# Substitutions in an antibody Fv directed at ribosomal protein L29

Target, 50S ribosomal protein L29 from Planctomycetota: MNLQSIPELENTRRKLSELEEAYTAAAERSFANAHIREATLTSLRELINQLKEEIARYEAHQPARREAARP

Starting Fv: VH: QVQLVQSGAEVKKPGASVKVSCKASGYTSLSDIINWMRQAPGQGLEWMGWIVTINAKATYADKFQGRVTFTLDTSISTAYMELSRLRSDDTAVYYCAREEYLEENEVDVILIWGQGTLVTVSS VL: DVVMTQSPLSLPVTLGQPASISCRSSQSLVNSNGYNDLHWYLQKPGQSPQLLIYLASNRLSGVPDRFSGSGSGTDFTLKISRVEAEDVGVYYCMQDEELPFTFGQGTKLEIK

Predicted complex (target, then binder):
Amino acid sequence: MNLQSIPELENTRRKLSELEEAYTAAAERSFANAHIREATLTSLRELINQLKEEIARYEAHQPARREAARP
Amino acid sequence: QVQLVQSGAEVKKPGASVKVSCKASGYTSLSDIINWMRQAPGQGLEWMGWIVTINAKATYADKFQGRVTFTLDTSISTAYMELSRLRSDDTAVYYCAREEYLEENEVDVILIWGQGTLVTVSS
Amino acid sequence: DVVMTQSPLSLPVTLGQPASISCRSSQSLVNSNGYNDLHWYLQKPGQSPQLLIYLASNRLSGVPDRFSGSGSGTDFTLKISRVEAEDVGVYYCMQDEELPFTFGQGTKLEIK
Repeated sequence: MNLQSIPELENTRRKLSELEEAYTAAAERSFANAHIREATLTSLRELINQLKEEIARYEAHQPARREAARP
Repeated sequence: QVQLVQSGAEVKKPGASVKVSCKASGYTSLSDIINWMRQAPGQGLEWMGWIVTINAKATYADKFQGRVTFTLDTSISTAYMELSRLRSDDTAVYYCAREEYLEENEVDVILIWGQGTLVTVSS
Repeated sequence: DVVMTQSPLSLPVTLGQPASISCRSSQSLVNSNGYNDLHWYLQKPGQSPQLLIYLASNRLSGVPDRFSGSGSGTDFTLKISRVEAEDVGVYYCMQDEELPFTFGQGTKLEIK
């Protein structure tokens, strides 16, 4: 998905932060079932990477406008 | 407390599809993983697969691969199971169930089951 | 697939007497942490399954202490020290060590 606005970027950054916190918590906790652990961590990592790529594409496109808009 | 509430009983003809819903009730959302099982009348339990709620990634038991689809609508805390090309031997009670983390032993186990949905396939 | 074999499949019991149910798996259920990925469920008439024992021997909070689980590797046992009327139903062992998750055939406990 290509981000097209500052509100979309902000929502995506918030979601990314939440996912990174969830990954850290899941990586530190114990899992008796290896299949559940693999499913959980892989799913989080895939979504985190997707959001990072979306943010990077948006910022590479409009970094100067974003800086100028901040007081 | 936490409950999974499933959609009502369905009667279908061979060749049709059925979609069963499973909604988390109360003040909680779906867990990280929702399992689906079925039980034919007078028979034992059979695991159909699961869906990881984080990214809606499903895993299916080989027996059901190609006929079953698991989906989510996380905005209403609801999971779905759709079974296509129904046959008479698909007549069963279908259950959703969530994994629960038991802190004492630091283990995930299938603990919370929906009430079941009877799907009857007959001509 | 891991085959789970229960015996007996039908278990008539006199109230107050002990009951014992066997579950055998076609391969070891010991996970990498040393736990046995074997769980016991009871399905009372007209109800959904409910968890009794997890990881072979741990009683879920709220389950009466007359229920106990034991065994390791491939051989597991559920025991009820004194059967009560509320214990009627079908007992299933279930493994979650390997995908697909599999259940035993069930043991129907009845009061005779």

The site comprises a target loop, R29 to N33, and neighboring helical residues, chiefly between H35 and L47. In the starting design, CDR-H3 and CDR-L1 meet the loop, CDR-L3 reaches N33 and H35, and CDR-H2 lies along the helix.

Binder residues carry the prefix H: (heavy chain) or L: (light chain), and unprefixed residues belong to the target. Numbering is sequential along each chain. All structures and binding effects described here are computed, and none has been measured experimentally. Each candidate is built on the baseline, the best design so far, and its substitutions are retained only if it outperforms that design.

## 1. H:Y101F/L:L99S

H:Y101 in CDR-H3 rests against R29, and L:L99 in CDR-L3 against H35. The pair of substitutions is predicted to impair binding. The complex cannot be modelled reliably, and this comparison does not separate loss of the tyrosine hydroxyl from loss of the leucine's bulk.

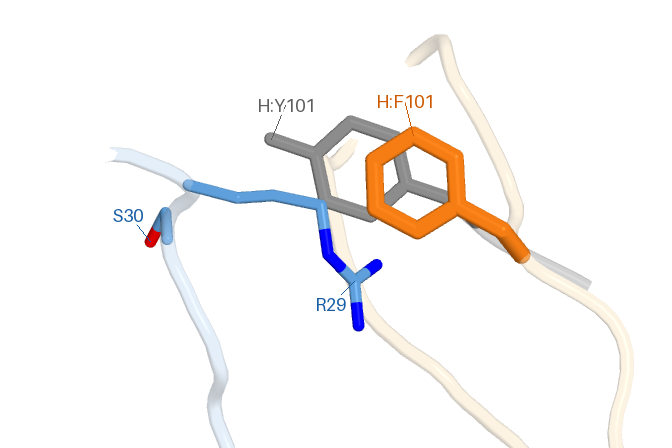
H:Y101F near R29 and S30, with the old side chain in gray, the new one in orange and target residues in blue. Here and below, any dashes link polar atoms that lie close in one sampled model; some don't hold up in repeat predictions, and the text doesn't count them.

## 2. H:W50S/L:D37Y

The indole of H:W50 in CDR-H2 covers H35 and I36, while L:D37 in CDR-L1 only grazes A32. This candidate scores far below the baseline. Its new contacts are uncertain. Removing a broad aromatic surface is a plausible cost, but the bulky new tyrosine could also contribute.

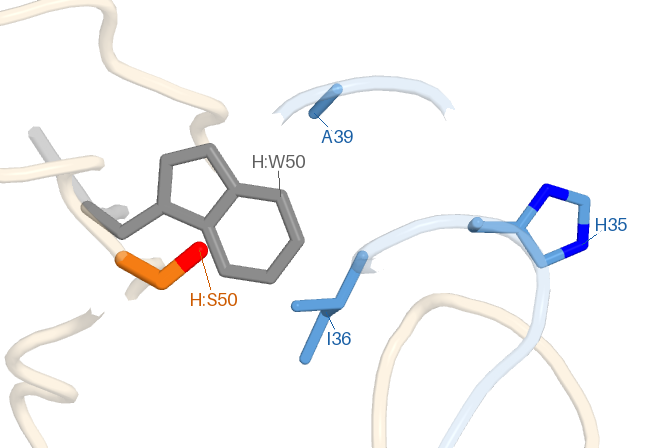
H:W50S beside target residues H35, I36 and A39.

## 3. L:L99S

Serine replaces the leucine that contacts H35, this time alone. The substitution is predicted to be deleterious. No dependable structure results, but serine is probably too small to cover the histidine ring. Candidate 1 therefore need not imply any harm from H:Y101F.

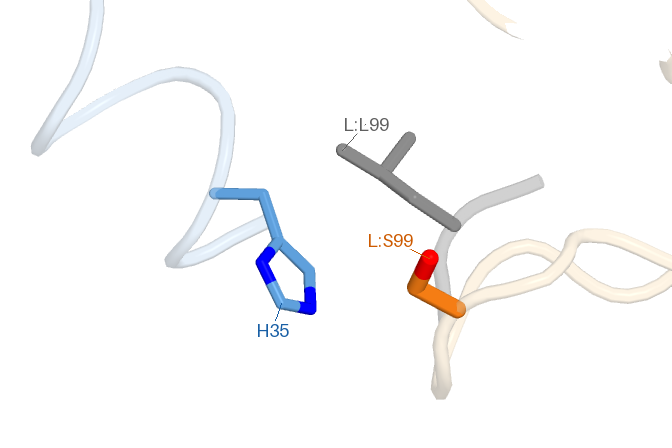
L:L99S beside target residue H35.

## 4. H:N55H/H:D108Q

H:N55 in CDR-H2 hydrogen-bonds to S43. H:D108 in CDR-H3 forms a salt bridge with R29 and touches I36. The candidate underperforms in silico, and its placement on the target is unresolved. Loss of the negative charge, a poor fit of histidine near S43, or both may be responsible.

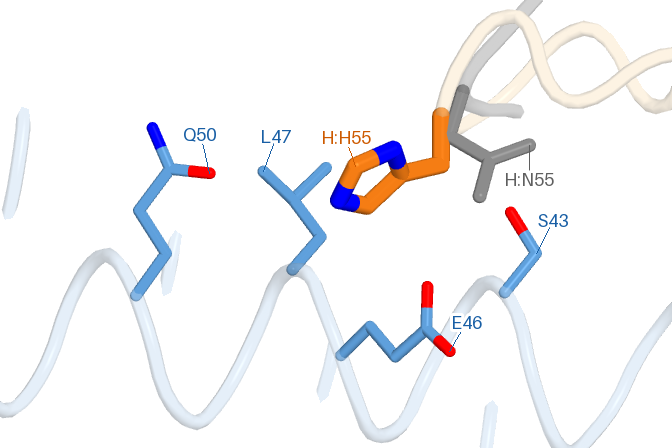
H:N55H with target residues S43, E46, L47 and Q50.

## 5. H:E106A/L:L99Q

H:E106 in CDR-H3 lies against S30, and L:L99 against H35. Together the substitutions are predicted to be neutral, leaving the baseline unchanged.

H:A106 still touches S30 and makes a backbone-to-backbone hydrogen bond with A32, while L:Q99 maintains contact with H35. Elsewhere, H:N55 gains a bond to the S43 backbone and H:I54 loses contact with S43. Glutamine may be long enough to stand in for leucine, although the two substitutions could also offset each other.

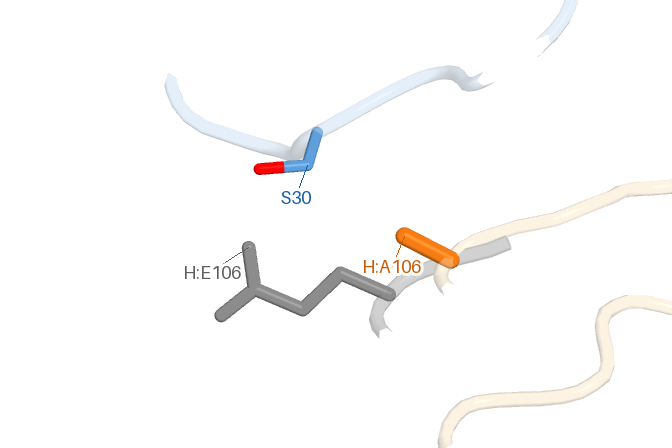
H:E106A beside target residue S30.

## 6. H:I33Q/L:E97H

H:I33 in CDR-H1 makes a nonpolar contact with I36, and the backbone of L:E97 in CDR-L3 hydrogen-bonds to H35. The combination scores below the baseline and yields no trustworthy geometry. A polar amide may suit I36 poorly, but neither substitution is isolated.

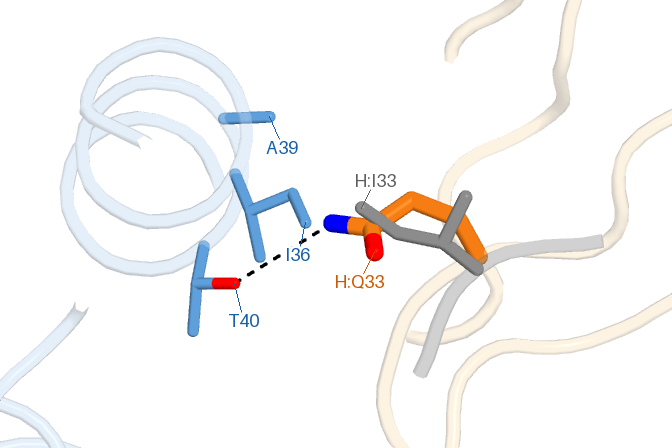
H:I33Q with target residues I36, A39 and T40.

## 7. H:V52S/L:F101L

Both original residues make only glancing contacts, H:V52 in CDR-H2 with A39 and S43, and L:F101 in CDR-L3 with N33. Replacing them is predicted to impair binding. The new arrangement is uncertain, and such light contacts do not explain the loss.

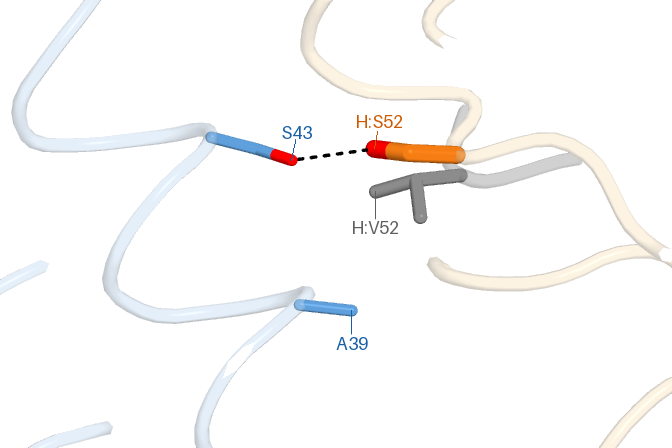
H:V52S near target residues A39 and S43.

## 8. L:E97Q/L:F101L

Within CDR-L3, L:E97 bonds to H35 through its backbone and L:F101 brushes N33. In silico, this candidate underperforms, with no reliable model of the complex. L:F101L is shared with candidate 7, suggesting that the phenylalanine may support the loop's shape, though it is not changed alone in either.

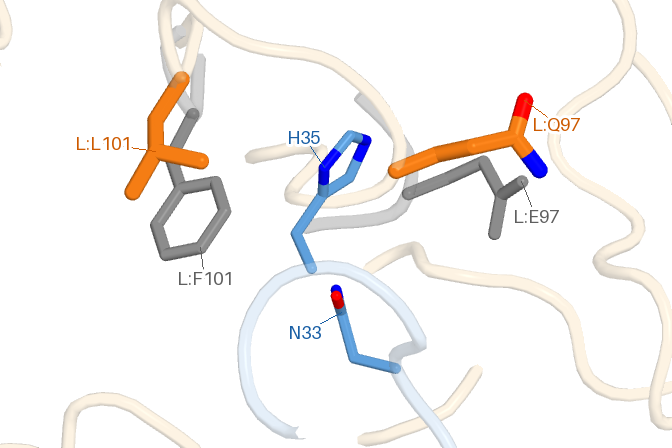
L:E97Q/L:F101L with target residues N33 and H35.

## 9. H:D108Y

Tyrosine replaces the aspartate that pairs with R29 and touches I36. The candidate scores about level with the baseline and is not retained. H:Y108 hydrogen-bonds to R29 and preserves the I36 contact. A negative charge thus appears dispensable if the side chain still engages both partners.

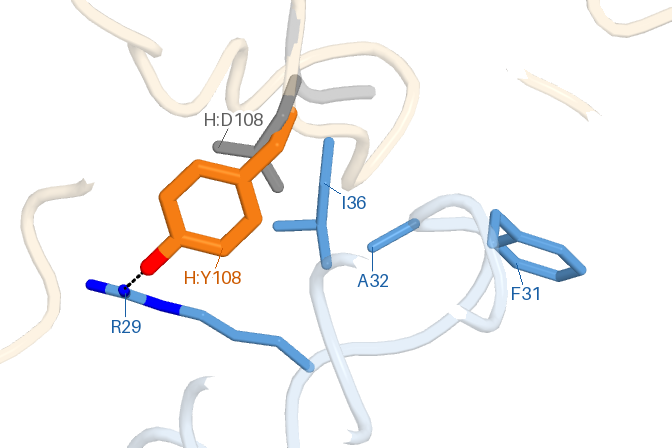
H:D108Y among target residues R29, F31, A32 and I36.

## 10. L:L99N

Asparagine takes the place of the leucine against H35. The predicted effect is deleterious, and new contacts cannot be assigned. Taken with serine and glutamine, this suggests that short polar side chains cover the histidine poorly, whereas a longer one may suffice.

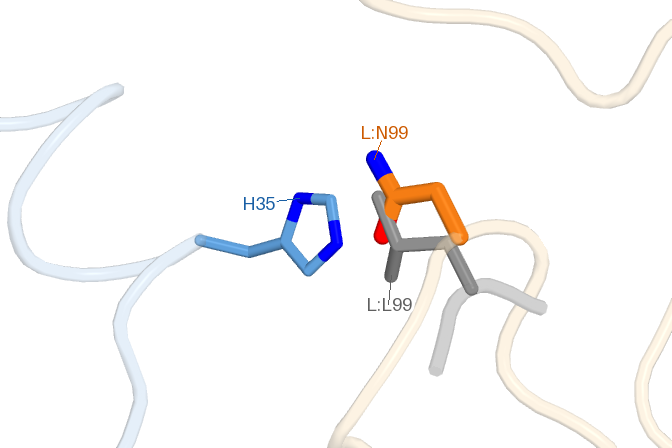
L:L99N beside target residue H35.

## 11. L:D37L

L:D37, in marginal contact with A32, becomes a nonpolar residue of similar shape. This candidate outperforms the baseline in silico by a large margin and replaces it.

L:L37 fits against both A32 and N33, and H:E106 gains a backbone-to-backbone hydrogen bond with A32. Leucine probably complements the alanine methyl group while avoiding the cost of partly burying a carboxylate. The tyrosine in candidate 2 says little about size limits here, since it accompanies H:W50S.

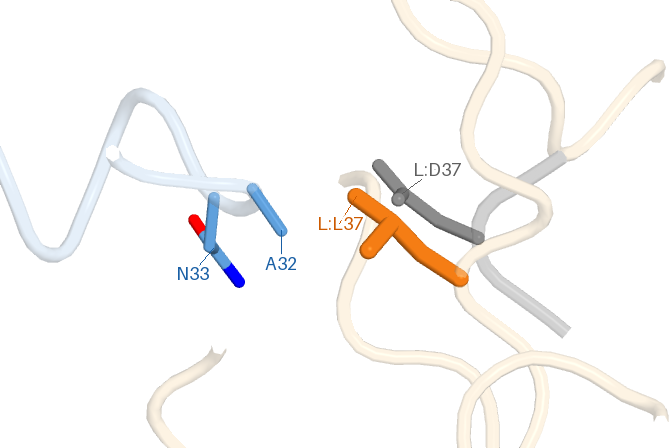
L:D37L with target residues A32 and N33.

## 12. L:N31D

In the baseline, which now carries L:D37L, L:N31 of CDR-L1 hydrogen-bonds to the A32 backbone. Aspartate here is predicted to impair binding. The bond disappears, leaving only slight contact with A32. The likely explanation is that the asparagine amide donates a hydrogen bond to a backbone carbonyl, which a carboxylate cannot do.

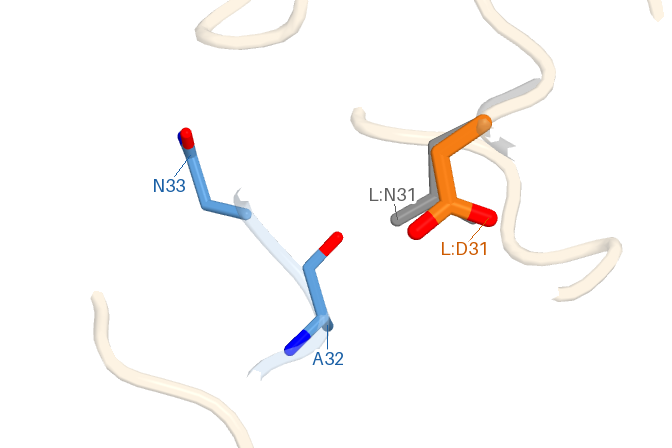
L:N31D with target residues A32 and N33.

## 13. H:S31T/H:I54V

H:S31 in CDR-H1 just reaches T40, while H:I54 in CDR-H2 contacts S43, L44 and L47 in the current baseline. The pair is predicted to be beneficial, and both substitutions join L:D37L in the new baseline.

H:T31 sits against T40 and L44, and H:V54 keeps S43 and L44 but gives up L47. Elsewhere, H:E99 picks up contact with I36 and L:D96 adds a hydrogen bond to N33. Threonine's extra methyl group may fill space along the helix, but its contribution cannot be separated from that of the smaller valine.

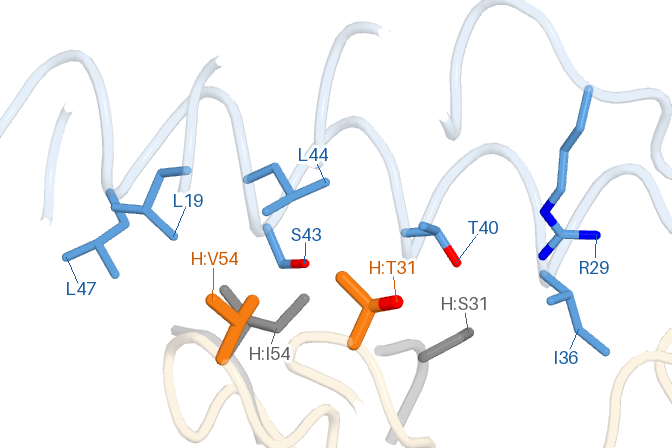
H:S31T/H:I54V with target residues including T40, S43, L44 and L47.

## 14. H:T31Y/H:V52H

H:T31 contacts T40 and L44, and H:V52 now rests on S43. With rings at both positions, the candidate scores far below the baseline.

H:Y31 reaches A22 and L44, and H:H52 touches A39, T40 and S43. However, H:E99 loses I36 and L:D96 loses its added bond to N33. The larger side chains may shift the Fv on the helix, weakening contacts elsewhere.

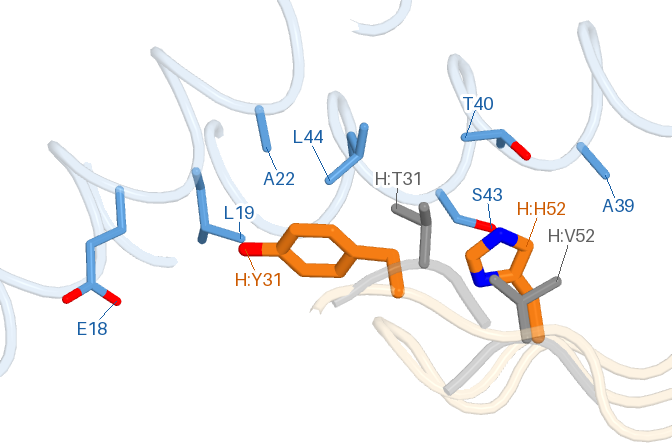
H:T31Y/H:V52H with target residues including A22, A39, T40, S43 and L44.

## 15. H:V52Y/L:D96H

H:V52 adjoins S43, while L:D96 in CDR-L3 bonds to N33 through both backbone and side chain. The substitutions are predicted to be strongly deleterious.

H:Y52 hydrogen-bonds to T40 and touches S43, but L:H96 keeps only the backbone bond. Although L:E98 gains a bond to H35, L:E97 loses its own, and H:W50 and H:E99 lose contact with A39 and I36, respectively. Crowding at the helix, loss of the aspartate's bond, or both could account for the result.

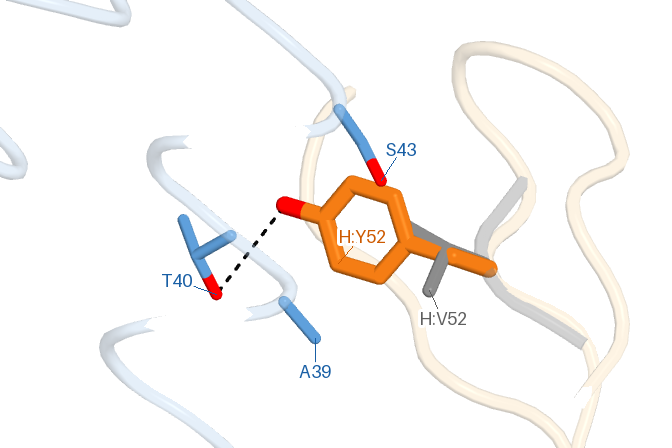
H:V52Y with target residues A39, T40 and S43.

## Final design and target preferences

Candidate 13 is the best of the series. It carries H:S31T/H:I54V/L:D37L and scores far above the starting design, with moderate confidence in its predicted interface.

Final Fv: VH: QVQLVQSGAEVKKPGASVKVSCKASGYTSLTDIINWMRQAPGQGLEWMGWIVTVNAKATYADKFQGRVTFTLDTSISTAYMELSRLRSDDTAVYYCAREEYLEENEVDVILIWGQGTLVTVSS VL: DVVMTQSPLSLPVTLGQPASISCRSSQSLVNSNGYNLLHWYLQKPGQSPQLLIYLASNRLSGVPDRFSGSGSGTDFTLKISRVEAEDVGVYYCMQDEELPFTFGQGTKLEIK

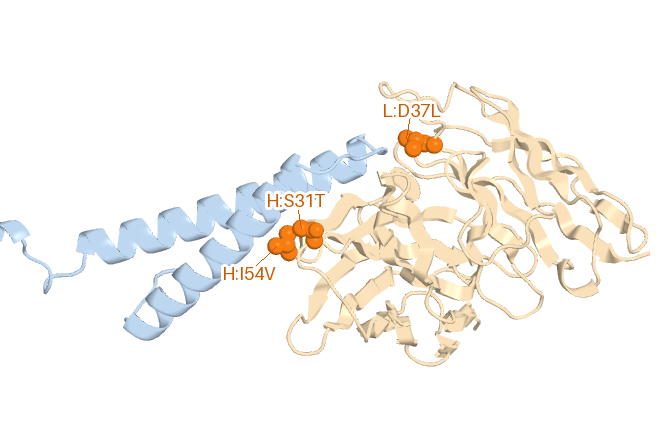
The final complex, with the target in pale blue, the binder in pale orange and side chains that differ from the start as orange spheres.

At the target loop, the predictions most clearly favor leucine over aspartate at L:37, against A32 and N33. They also favor a hydrogen-bond donor at L:31 for the A32 backbone. R29 accepts either aspartate or tyrosine at H:108. Beside H35, leucine at L:99 is preferred to serine or asparagine, and glutamine may be tolerated.

The remaining preferences rest on paired substitutions and are less certain. The predictions favor keeping H:W50 over H35, I36 and A39, and L:D96 bonded to N33. From T40 to L44, they favor the compact, branched side chains of H:T31, H:V52 and H:V54. The salt bridge from H:K57 to E46 persists in the final model but is untested. Overall, the predictions argue against carboxylates at L:31 and L:37, short polar residues at L:99 and probably rings at H:52, where added local contacts coincide with losses across the interface.